Mutating an antibody Fv against a Pleurotus DRBM domain-containing protein

The target is a DRBM domain-containing protein from Pleurotus, possibly just one domain of it: MPGPPGYNYNSYKRAVHNWGQENGRNIVYETTPSGPASHQVWSCMIYVDGIPGFTGLASAYSKSGAEEAAATQFWAHRDTYA

The starting Fv, with heavy (HC) and light (LC) chains each numbered sequentially: VH: DVQLQESGPSLVKPSQTLSLTCSVTGDSVDKLAWSWIRKFPGNRLEYMGYVANGGRTFYNPSLKSRISITRDTSKNQYYLDLNSVTTEDTATYYCANGNFSYWGQGTLVTVSA VL: DIVLTQSPATLSVTPGNSVSLSCRASQSIDLNLHWYQQKSHESPRLLIKFAFIPVSGIPSRFSGSGSGTDFTLSINSVETEDFGMYFCQQTEQLNFTFGGGTKLEIK

Computed backbone of the complex, before any changes:
């Protein structure tokens, strides 16, 4: 999954990491599988300074997909926490 | 285990400042965000704002000119000051941590002449 | 601000029966919806975070579902200790907002 258009990042997760460092914000990803072992859905929850905010879902075998989906959501709304 | 407890006056006169303290044990107010929430008569909940790491704050825009949330890391406490109160500020006030997993028991503040 | 509309306002149920409580958001909030229980004279208690993730220690009869704008809290086989108020909350964006609540009462 490519990073945000107009930026030199290879993923949204990388972009969000750098945003957090630049703005002094604590960014934590919590990623959880659900469903049967043969067909898991991964969900990712992002906390900003301990505050819950952003989520993402991906189908089975894609933990990184859920993380990238949550990061994409964060990136789109990053100014609401400024 | 984390515990939060609100303290302050139960009665405040209109035009005065409502001041509350949240005392925290089991975690440090120096880290992450710490929130204030209030519940009006009739069960309407309103998020008021937080103070976070480095003293950074967020305030509900409807309260922005009247609200201040501060902290004292040496006492492990954080505070709510709400200026120029009216009877519409009568509510039960809660402190809570940033992910809302721990809440204080709440304190009713009545604003009355 | 994102408006959360909870329905019904009051839900009467006989213990042992199952119920569903609805929360609708005025715009998509993805999975950033959380459910709270508040009994008389108590503080709110977080039950379900991020639409469907139960908080540790919450009875298994509570479950959450939905995404985007339509969310449901389900209580299978309601017990007498479950009566009280239920609120949803969004954390998609600041300012965070709460729904108006559903009162669960004994029939």
């Amino acid at each position: 999954m490519p990073g945000p258009p107009g930026y030199n990042y290879n993923s949204y997760k990388r972009a969000v990491h750098n945003w957090g460092q630049e703005n002094g914000r604590n960014i934590v990803y919590e990623t959880t599988p659900s469903g049967p072992a043969s067909h898991q859905v991964w969900s990712c929850m992002i906390y900003v300074d301990g505050i819950p905010g952003f989520t993402g879902l991906a189908s089975a075998y894609s933990k990184s997909g859920a993380e990238e989906a949550a990061a994409t959501q964060f990136w789109a709304h990053r100014d609401t926490y400024a | 285990d984390v515990q939060l407890q609100e303290s302050g006056p139960s009665l405040v006169k209109p035009s005065q400042t409502l001041s509350l303290t949240c005392s925290v044990t089991g975690d440090s107010v120096d880290k992450l965000a710490w929130s204030w929430i209030r519940k009006f008569p009739g069960n309407r909940l309103e998020y008021m704002g937080y103070v976070a790491n480095g003293g950074r704050t967020f305030y509900n825009p409807s309260l922005k000119s009247r609200i201040s949330i501060t902290r004292d890391t040496s006492k492990n406490q954080y505070y709510l000051d709400l200026n120029s109160v009216t009877t519409e500020d009568t509510a039960t006030y809660y402190c809570a941590n940033g992910n809302f997993s721990y809440w204080g028991q709440g304190t009713l503040v009545t604003v009355s002449a | 601000d994102i408006v959360l509309t909870q329905s019904p306002a009051t839900l009467s149920v006989t213990p042992g029966n199952s119920v569903s409580l609805s929360c609708r958001a005025s715009q998509s909030i993805d999975l950033n919806l959380h459910w709270y229980q508040q009994k008389s004279h108590e503080s709110p208690r977080l039950l379900i975070k991020f639409a469907f993730i139960p908080v540790s220690g919450i009875p298994s009869r509570f479950s959450g579902s939905g995404s985007g704008t339509d969310f449901t809290l389900s209580i299978n086989s309601v017990e007498t200790e479950d009566f009280g108020m239920y609120f949803c909350q969004q954390t998609e964006q600041l300012n965070f907002t709460f729904g108006g609540g559903t009162k669960l009462e004994i029939k």

All structures here are modeled, so every effect on binding is a prediction rather than a measurement.

Trial 1 is LC Thr91Arg, in CDR-L3, where the threonine rests against target Pro52. Does this variant hold the target any differently?

Prediction: Yes, it holds far less well, and the starting design remains the current lead. No reliable bound arrangement emerges. A long, charged side chain probably cannot fit beside the proline ring.

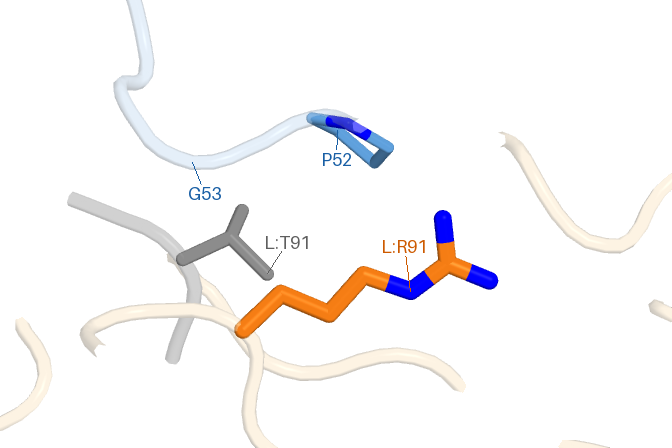
LC Thr91Arg near target Pro52 and Gly53, with the old side chain gray, the new one orange and target residues blue. Each close-up shows one of several predicted models, with close polar atoms joined by dashes; the text goes by what most predictions agree on, which may be fewer bonds.

Trial 2 is HC Asn99Ser/LC Asn32Arg. HC Asn99, in CDR-H3, lies against target Tyr47 and shares a backbone hydrogen bond with target Gly50. LC Asn32, in CDR-L1, grazes target Gly53, Phe54 and Thr55. Gain, loss, or no real change in binding?

Prediction: Gain, and the pair becomes the current lead. HC Ser99 keeps both contacts, while LC Arg32 extends its light touch to target Gly56 and Leu57. HC Asn53 also gains a hydrogen bond to the backbone of target Gly24. Arginine's reach may help, but this trial cannot separate the mutations.

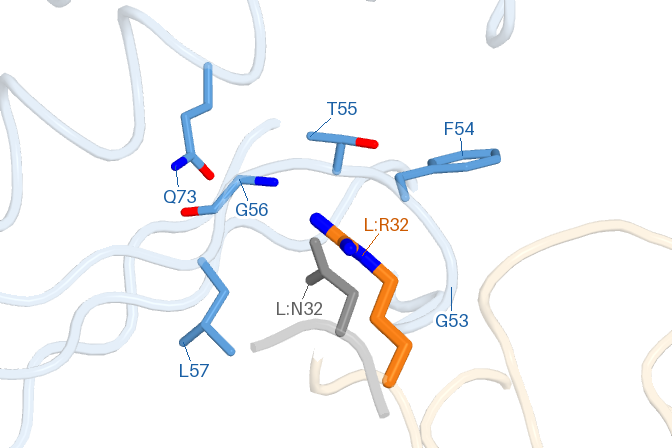
LC Asn32Arg beside target Gly53 through Leu57 and Gln73.

Trial 3 is HC Gly98Asn, at a CDR-H3 glycine that skims target Gly50, Ile51 and Pro52. Verdict?

Prediction: Strongly detrimental. The asparagine touches target Gly50 and hydrogen-bonds to its backbone, but the binder shifts. HC Ser99 loses both its contacts, and HC Asn53 its hydrogen bond. Making room for a side chain seems to cost more than the new bond returns.

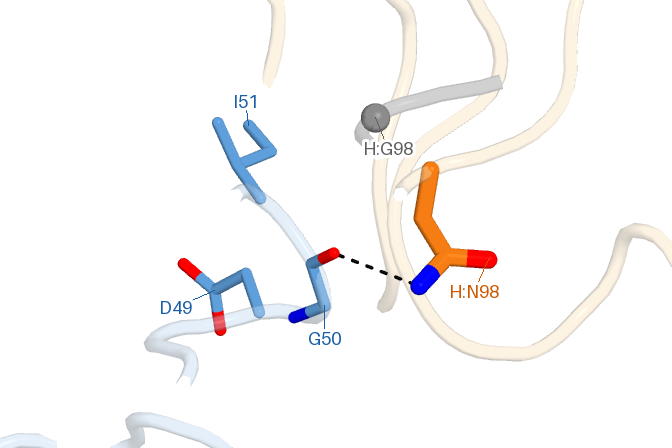
HC Gly98Asn with target Asp49, Gly50 and Ile51.

Trial 4 is HC Gly98Glu/LC Thr91Met. The glycine sits lightly against target Gly50 through Pro52, and the threonine meets that same proline. Does the binder's grip change?

Prediction: Yes, it weakens greatly, and the model cannot place the binder with confidence. Both mutations add bulk around one target loop, so crowding is plausible, though either could be responsible.

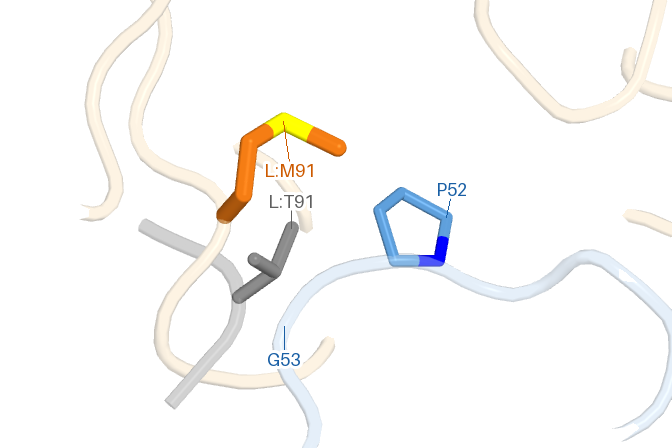
LC Thr91Met near target Pro52 and Gly53.

Trial 5 is HC Ala52Thr, at a CDR-H2 alanine with no consistent target contact. Should we expect a gain, a loss, or no real change?

Prediction: A gain, and the mutation joins the current lead. The threonine packs against target Asp49, and HC Leu32 picks up target Gly50. A slightly larger side chain probably fills spare space. That apparently outweighs the loss of hydrogen bonds from HC Ala33 and HC Asn53, and of LC Phe50's contact with target Pro52.

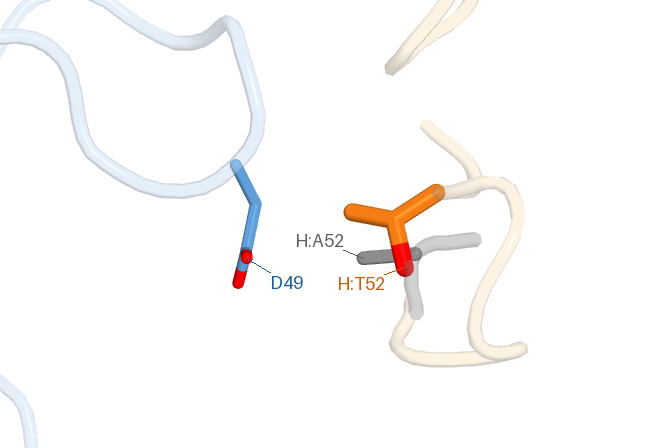
HC Ala52Thr beside target Asp49.

Trial 6 is HC Gly54Lys, also in CDR-H2, where the glycine makes no lasting contact with the target. What is the verdict?

Prediction: Detrimental. The lysine only brushes target Gly24. HC Ala33 regains its backbone bond to target Asp49 and HC Phe100 meets target Pro52, but HC Ser99, LC Arg32 and LC Ile53 lose packing against target Tyr47, Thr55 and Thr32, respectively. Replacing a flexible glycine may reshape the loop and disturb distant contacts.

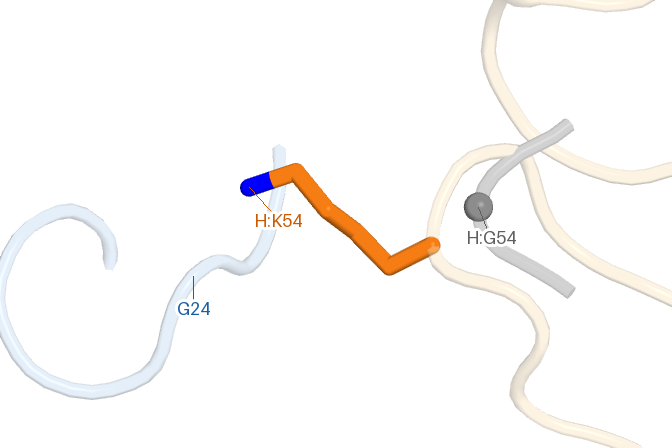
HC Gly54Lys near target Gly24.

Trial 7 is HC Arg56Trp. In the current lead, this CDR-H2 arginine hydrogen-bonds to the backbone of target Asn23 and lies against target Arg25, despite their like charges. Is the target held any differently?

Prediction: Yes, less well. Tryptophan still contacts target Arg25, but the bond to target Asn23 disappears, as does one from LC Arg32 to the backbone of target Thr55. The arginine's hydrogen bonding appears to be worth more than relief from charge repulsion.

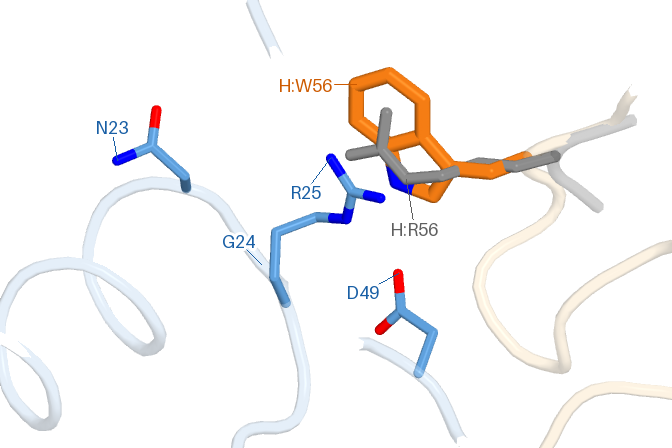
HC Arg56Trp with target Asn23, Gly24, Arg25 and Asp49.

Trial 8 is HC Leu32Met/LC Glu92Met. The CDR-H1 leucine contacts target Asn26, Asp49 and Gly50, and the CDR-L3 glutamate just reaches target Phe54. Does binding rise, fall, or stay put?

Prediction: It rises, and both mutations enter the current lead. HC Met32 keeps target Asn26 and Gly50 but lets go of Asp49, while LC Met92 only grazes target Phe54. These contacts do not explain the gain, although an uncharged side chain may be more comfortable beside an aromatic ring.

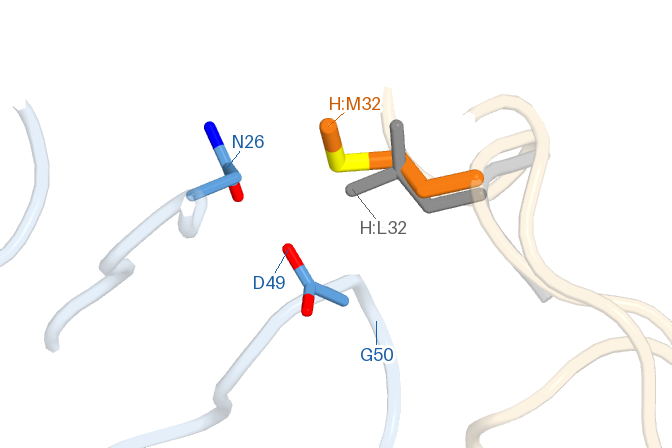
HC Leu32Met with target Asn26, Asp49 and Gly50.

Trial 9 is HC Thr52Ser/Arg56Gln. The threonine sits against target Asp49, and the arginine engages target Arg25 and the Asn23 backbone. Verdict on the pair?

Prediction: Strongly detrimental. The serine still touches target Asp49 and the glutamine target Arg25, but the hydrogen bond to target Asn23 is gone. That echoes the tryptophan variant, though losing threonine's methyl group may also contribute.

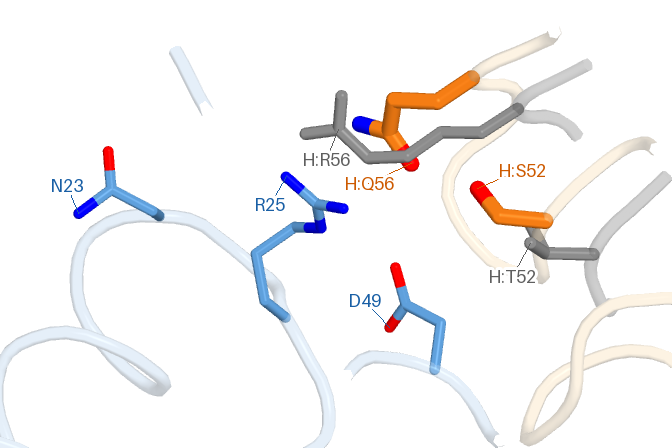
HC Thr52Ser/Arg56Gln with target Asn23, Arg25 and Asp49.

Trial 10 is HC Tyr50Pro/LC Leu94Ile. The CDR-H2 tyrosine covers target Ile51, and the CDR-L3 leucine rests on target Phe54. Does the hold on the target change?

Prediction: Yes, it becomes much weaker. Neither new residue stays in contact, and LC Arg32 loses target Leu57. HC Ala33 gains contacts with target Asp49, and HC Phe100 with target Pro52, but these probably cannot replace two hydrophobic supports. Proline may also distort the binder's backbone.

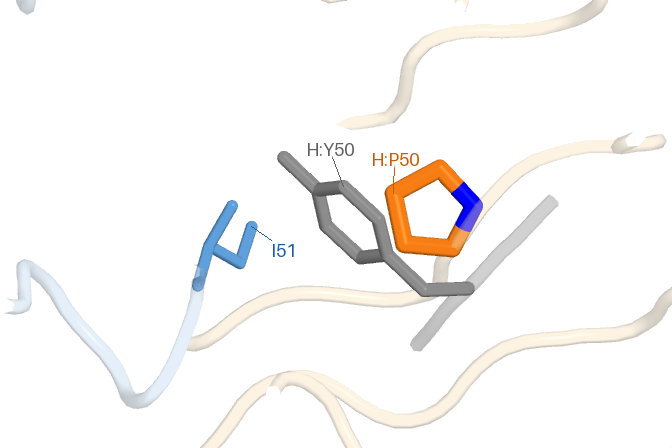
HC Tyr50Pro near target Ile51.

Trial 11 is LC Met92Glu, restoring the starting residue where methionine lightly touches target Phe54. Gain, loss, or no real change?

Prediction: Loss. The glutamate finds no steady contact. This reversal isolates LC Met92 as helpful, perhaps because a charge with no partner is costly at a hydrophobic edge. The separate value of HC Met32 remains unknown.

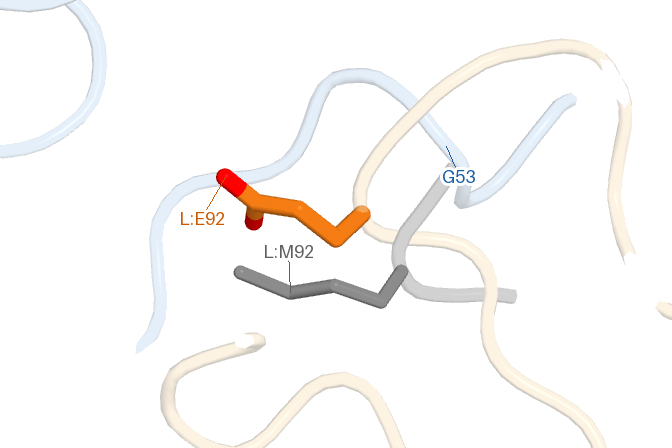
LC Met92Glu near target Gly53.

Trial 12 is LC Lys49Met/Phe52Gln. The framework lysine forms a salt bridge with target Glu30, and the CDR-L2 phenylalanine skims target Ser34 and Ser43. How should this pair be judged?

Prediction: Strongly detrimental, with no dependable model of the complex. Methionine cannot form the salt bridge, which is the likelier cause, but the glutamine's effect is not tested separately.

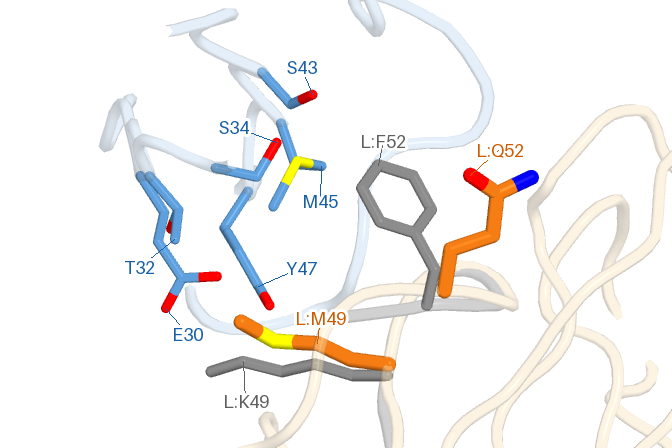
LC Lys49Met/Phe52Gln overlaid on the earlier design's pose, with target Glu30, Thr32, Ser34, Ser43, Met45 and Tyr47.

Trial 13 is HC Arg56Trp/LC Thr91Leu. The arginine meets target Asn23 and Arg25, and the threonine target Pro52. Does this variant hold on any differently?

Prediction: Yes, far more weakly. Tryptophan contacts target Arg25 and Ala82 but lacks the bond to Asn23. Leucine keeps target Pro52, while LC Phe96 loses target Phe54. Tryptophan alone costs less in an earlier lead, suggesting that bulk at LC position 91 adds to the damage.

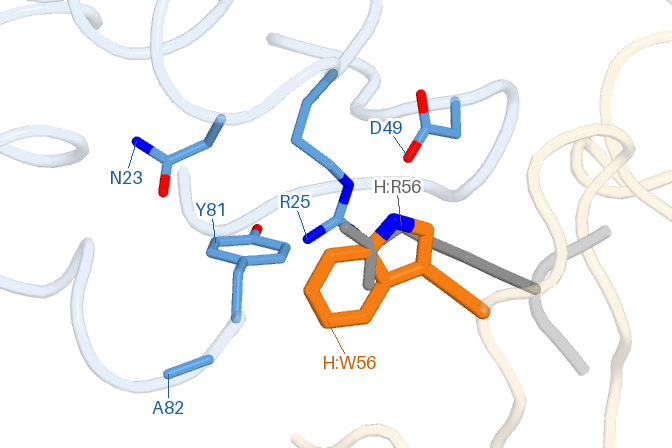
HC Arg56Trp with target Asn23, Arg25, Asp49, Tyr81 and Ala82.

Trial 14 is LC Arg32Asn, another return to a starting residue. By now the arginine hydrogen-bonds to the backbones of target Gly53 and Thr55 and lies along target Phe54, Thr55 and Leu57. Is binding gained, lost, or unchanged?

Prediction: Lost, by a wide margin. Asparagine makes only a hydrogen bond to the backbone of target Phe54, although LC Phe50 recovers target Pro52. This isolates the arginine's value: its length and several hydrogen bond donors probably let it span a stretch that asparagine cannot.

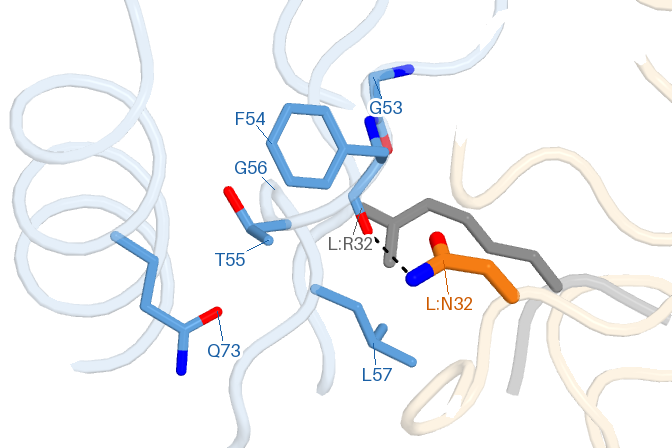
LC Arg32Asn beside target Gly53 through Leu57 and Gln73.

Trial 15 is HC Gly98Leu, at the glycine that brushes target Gly50, Ile51 and Pro52. What is the verdict here?

Prediction: Strongly detrimental, and no convincing binding position is found. Polar asparagine and hydrophobic leucine both fare badly, which points to limited space or a need for glycine's backbone flexibility.

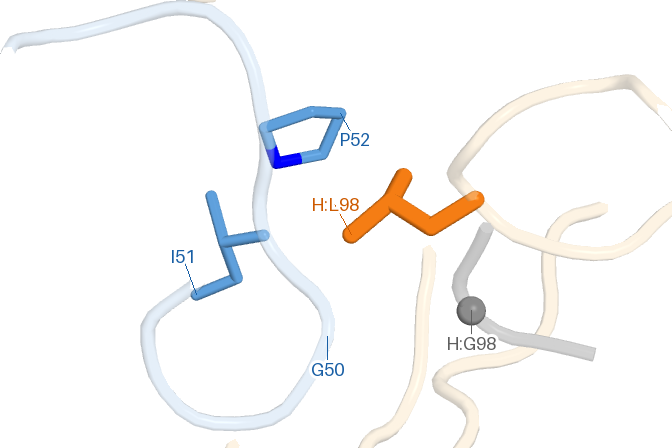
HC Gly98Leu near target Gly50, Ile51 and Pro52.

Trial 16 is HC Tyr50Lys/LC Lys49Phe. The tyrosine packs against target Ile51, and the lysine pairs with target Glu30. Does the grip on the target change?

Prediction: Yes, it is far poorer, and the binder's placement becomes uncertain. One mutation offers a charge to a hydrophobic partner and the other a hydrophobic ring to a charged partner. Either mismatch could account for the result.

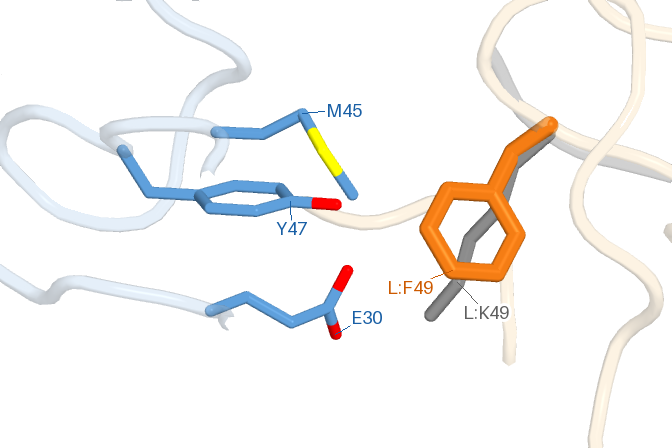
LC Lys49Phe overlaid on the earlier design's pose, with target Glu30, Met45 and Tyr47.

The best design comes from trial 8 and carries HC Leu32Met/Ala52Thr/Asn99Ser and LC Asn32Arg/Glu92Met. Its interface is modeled with confidence, and it is predicted to bind far better than the start.

Its sequences are: VH: DVQLQESGPSLVKPSQTLSLTCSVTGDSVDKMAWSWIRKFPGNRLEYMGYVTNGGRTFYNPSLKSRISITRDTSKNQYYLDLNSVTTEDTATYYCANGSFSYWGQGTLVTVSA VL: DIVLTQSPATLSVTPGNSVSLSCRASQSIDLRLHWYQQKSHESPRLLIKFAFIPVSGIPSRFSGSGSGTDFTLSINSVETEDFGMYFCQQTMQLNFTFGGGTKLEIK

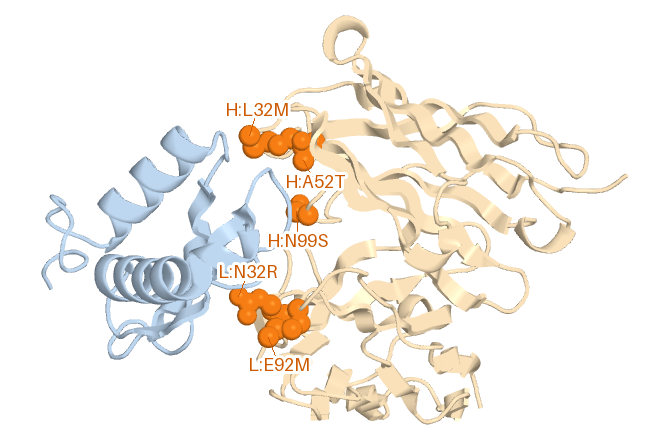
The whole final complex, with the target pale blue, the binder pale orange and side chains that differ from the start shown as orange spheres.

The predictions favor a close fit around the target loop from Asp49 to Gly56. Hydrophobic side chains cover its exposed residues: HC Ala33 and Tyr50 meet target Ile51, LC Leu94 meets target Phe54, and LC Phe96 meets both. Compact residues suit the tight spots, with glycine at HC 98 and threonine at HC 52 and LC 91, while HC Ser99 maintains a backbone bond to target Gly50.

Around this core, the models favor arginines at LC 32 and HC 56 that reach the target's backbone, and methionine over glutamate at LC 92. LC Phe50 covers target Met45 and Tyr47, and LC Lys49 pairs with target Glu30. That lysine and HC Tyr50 look worth keeping, though both are tested only in double mutants. The changes to avoid, by these predictions, are added bulk at HC 98 or LC 91, lysine at HC 54, and replacements that give up either arginine's hydrogen bonds.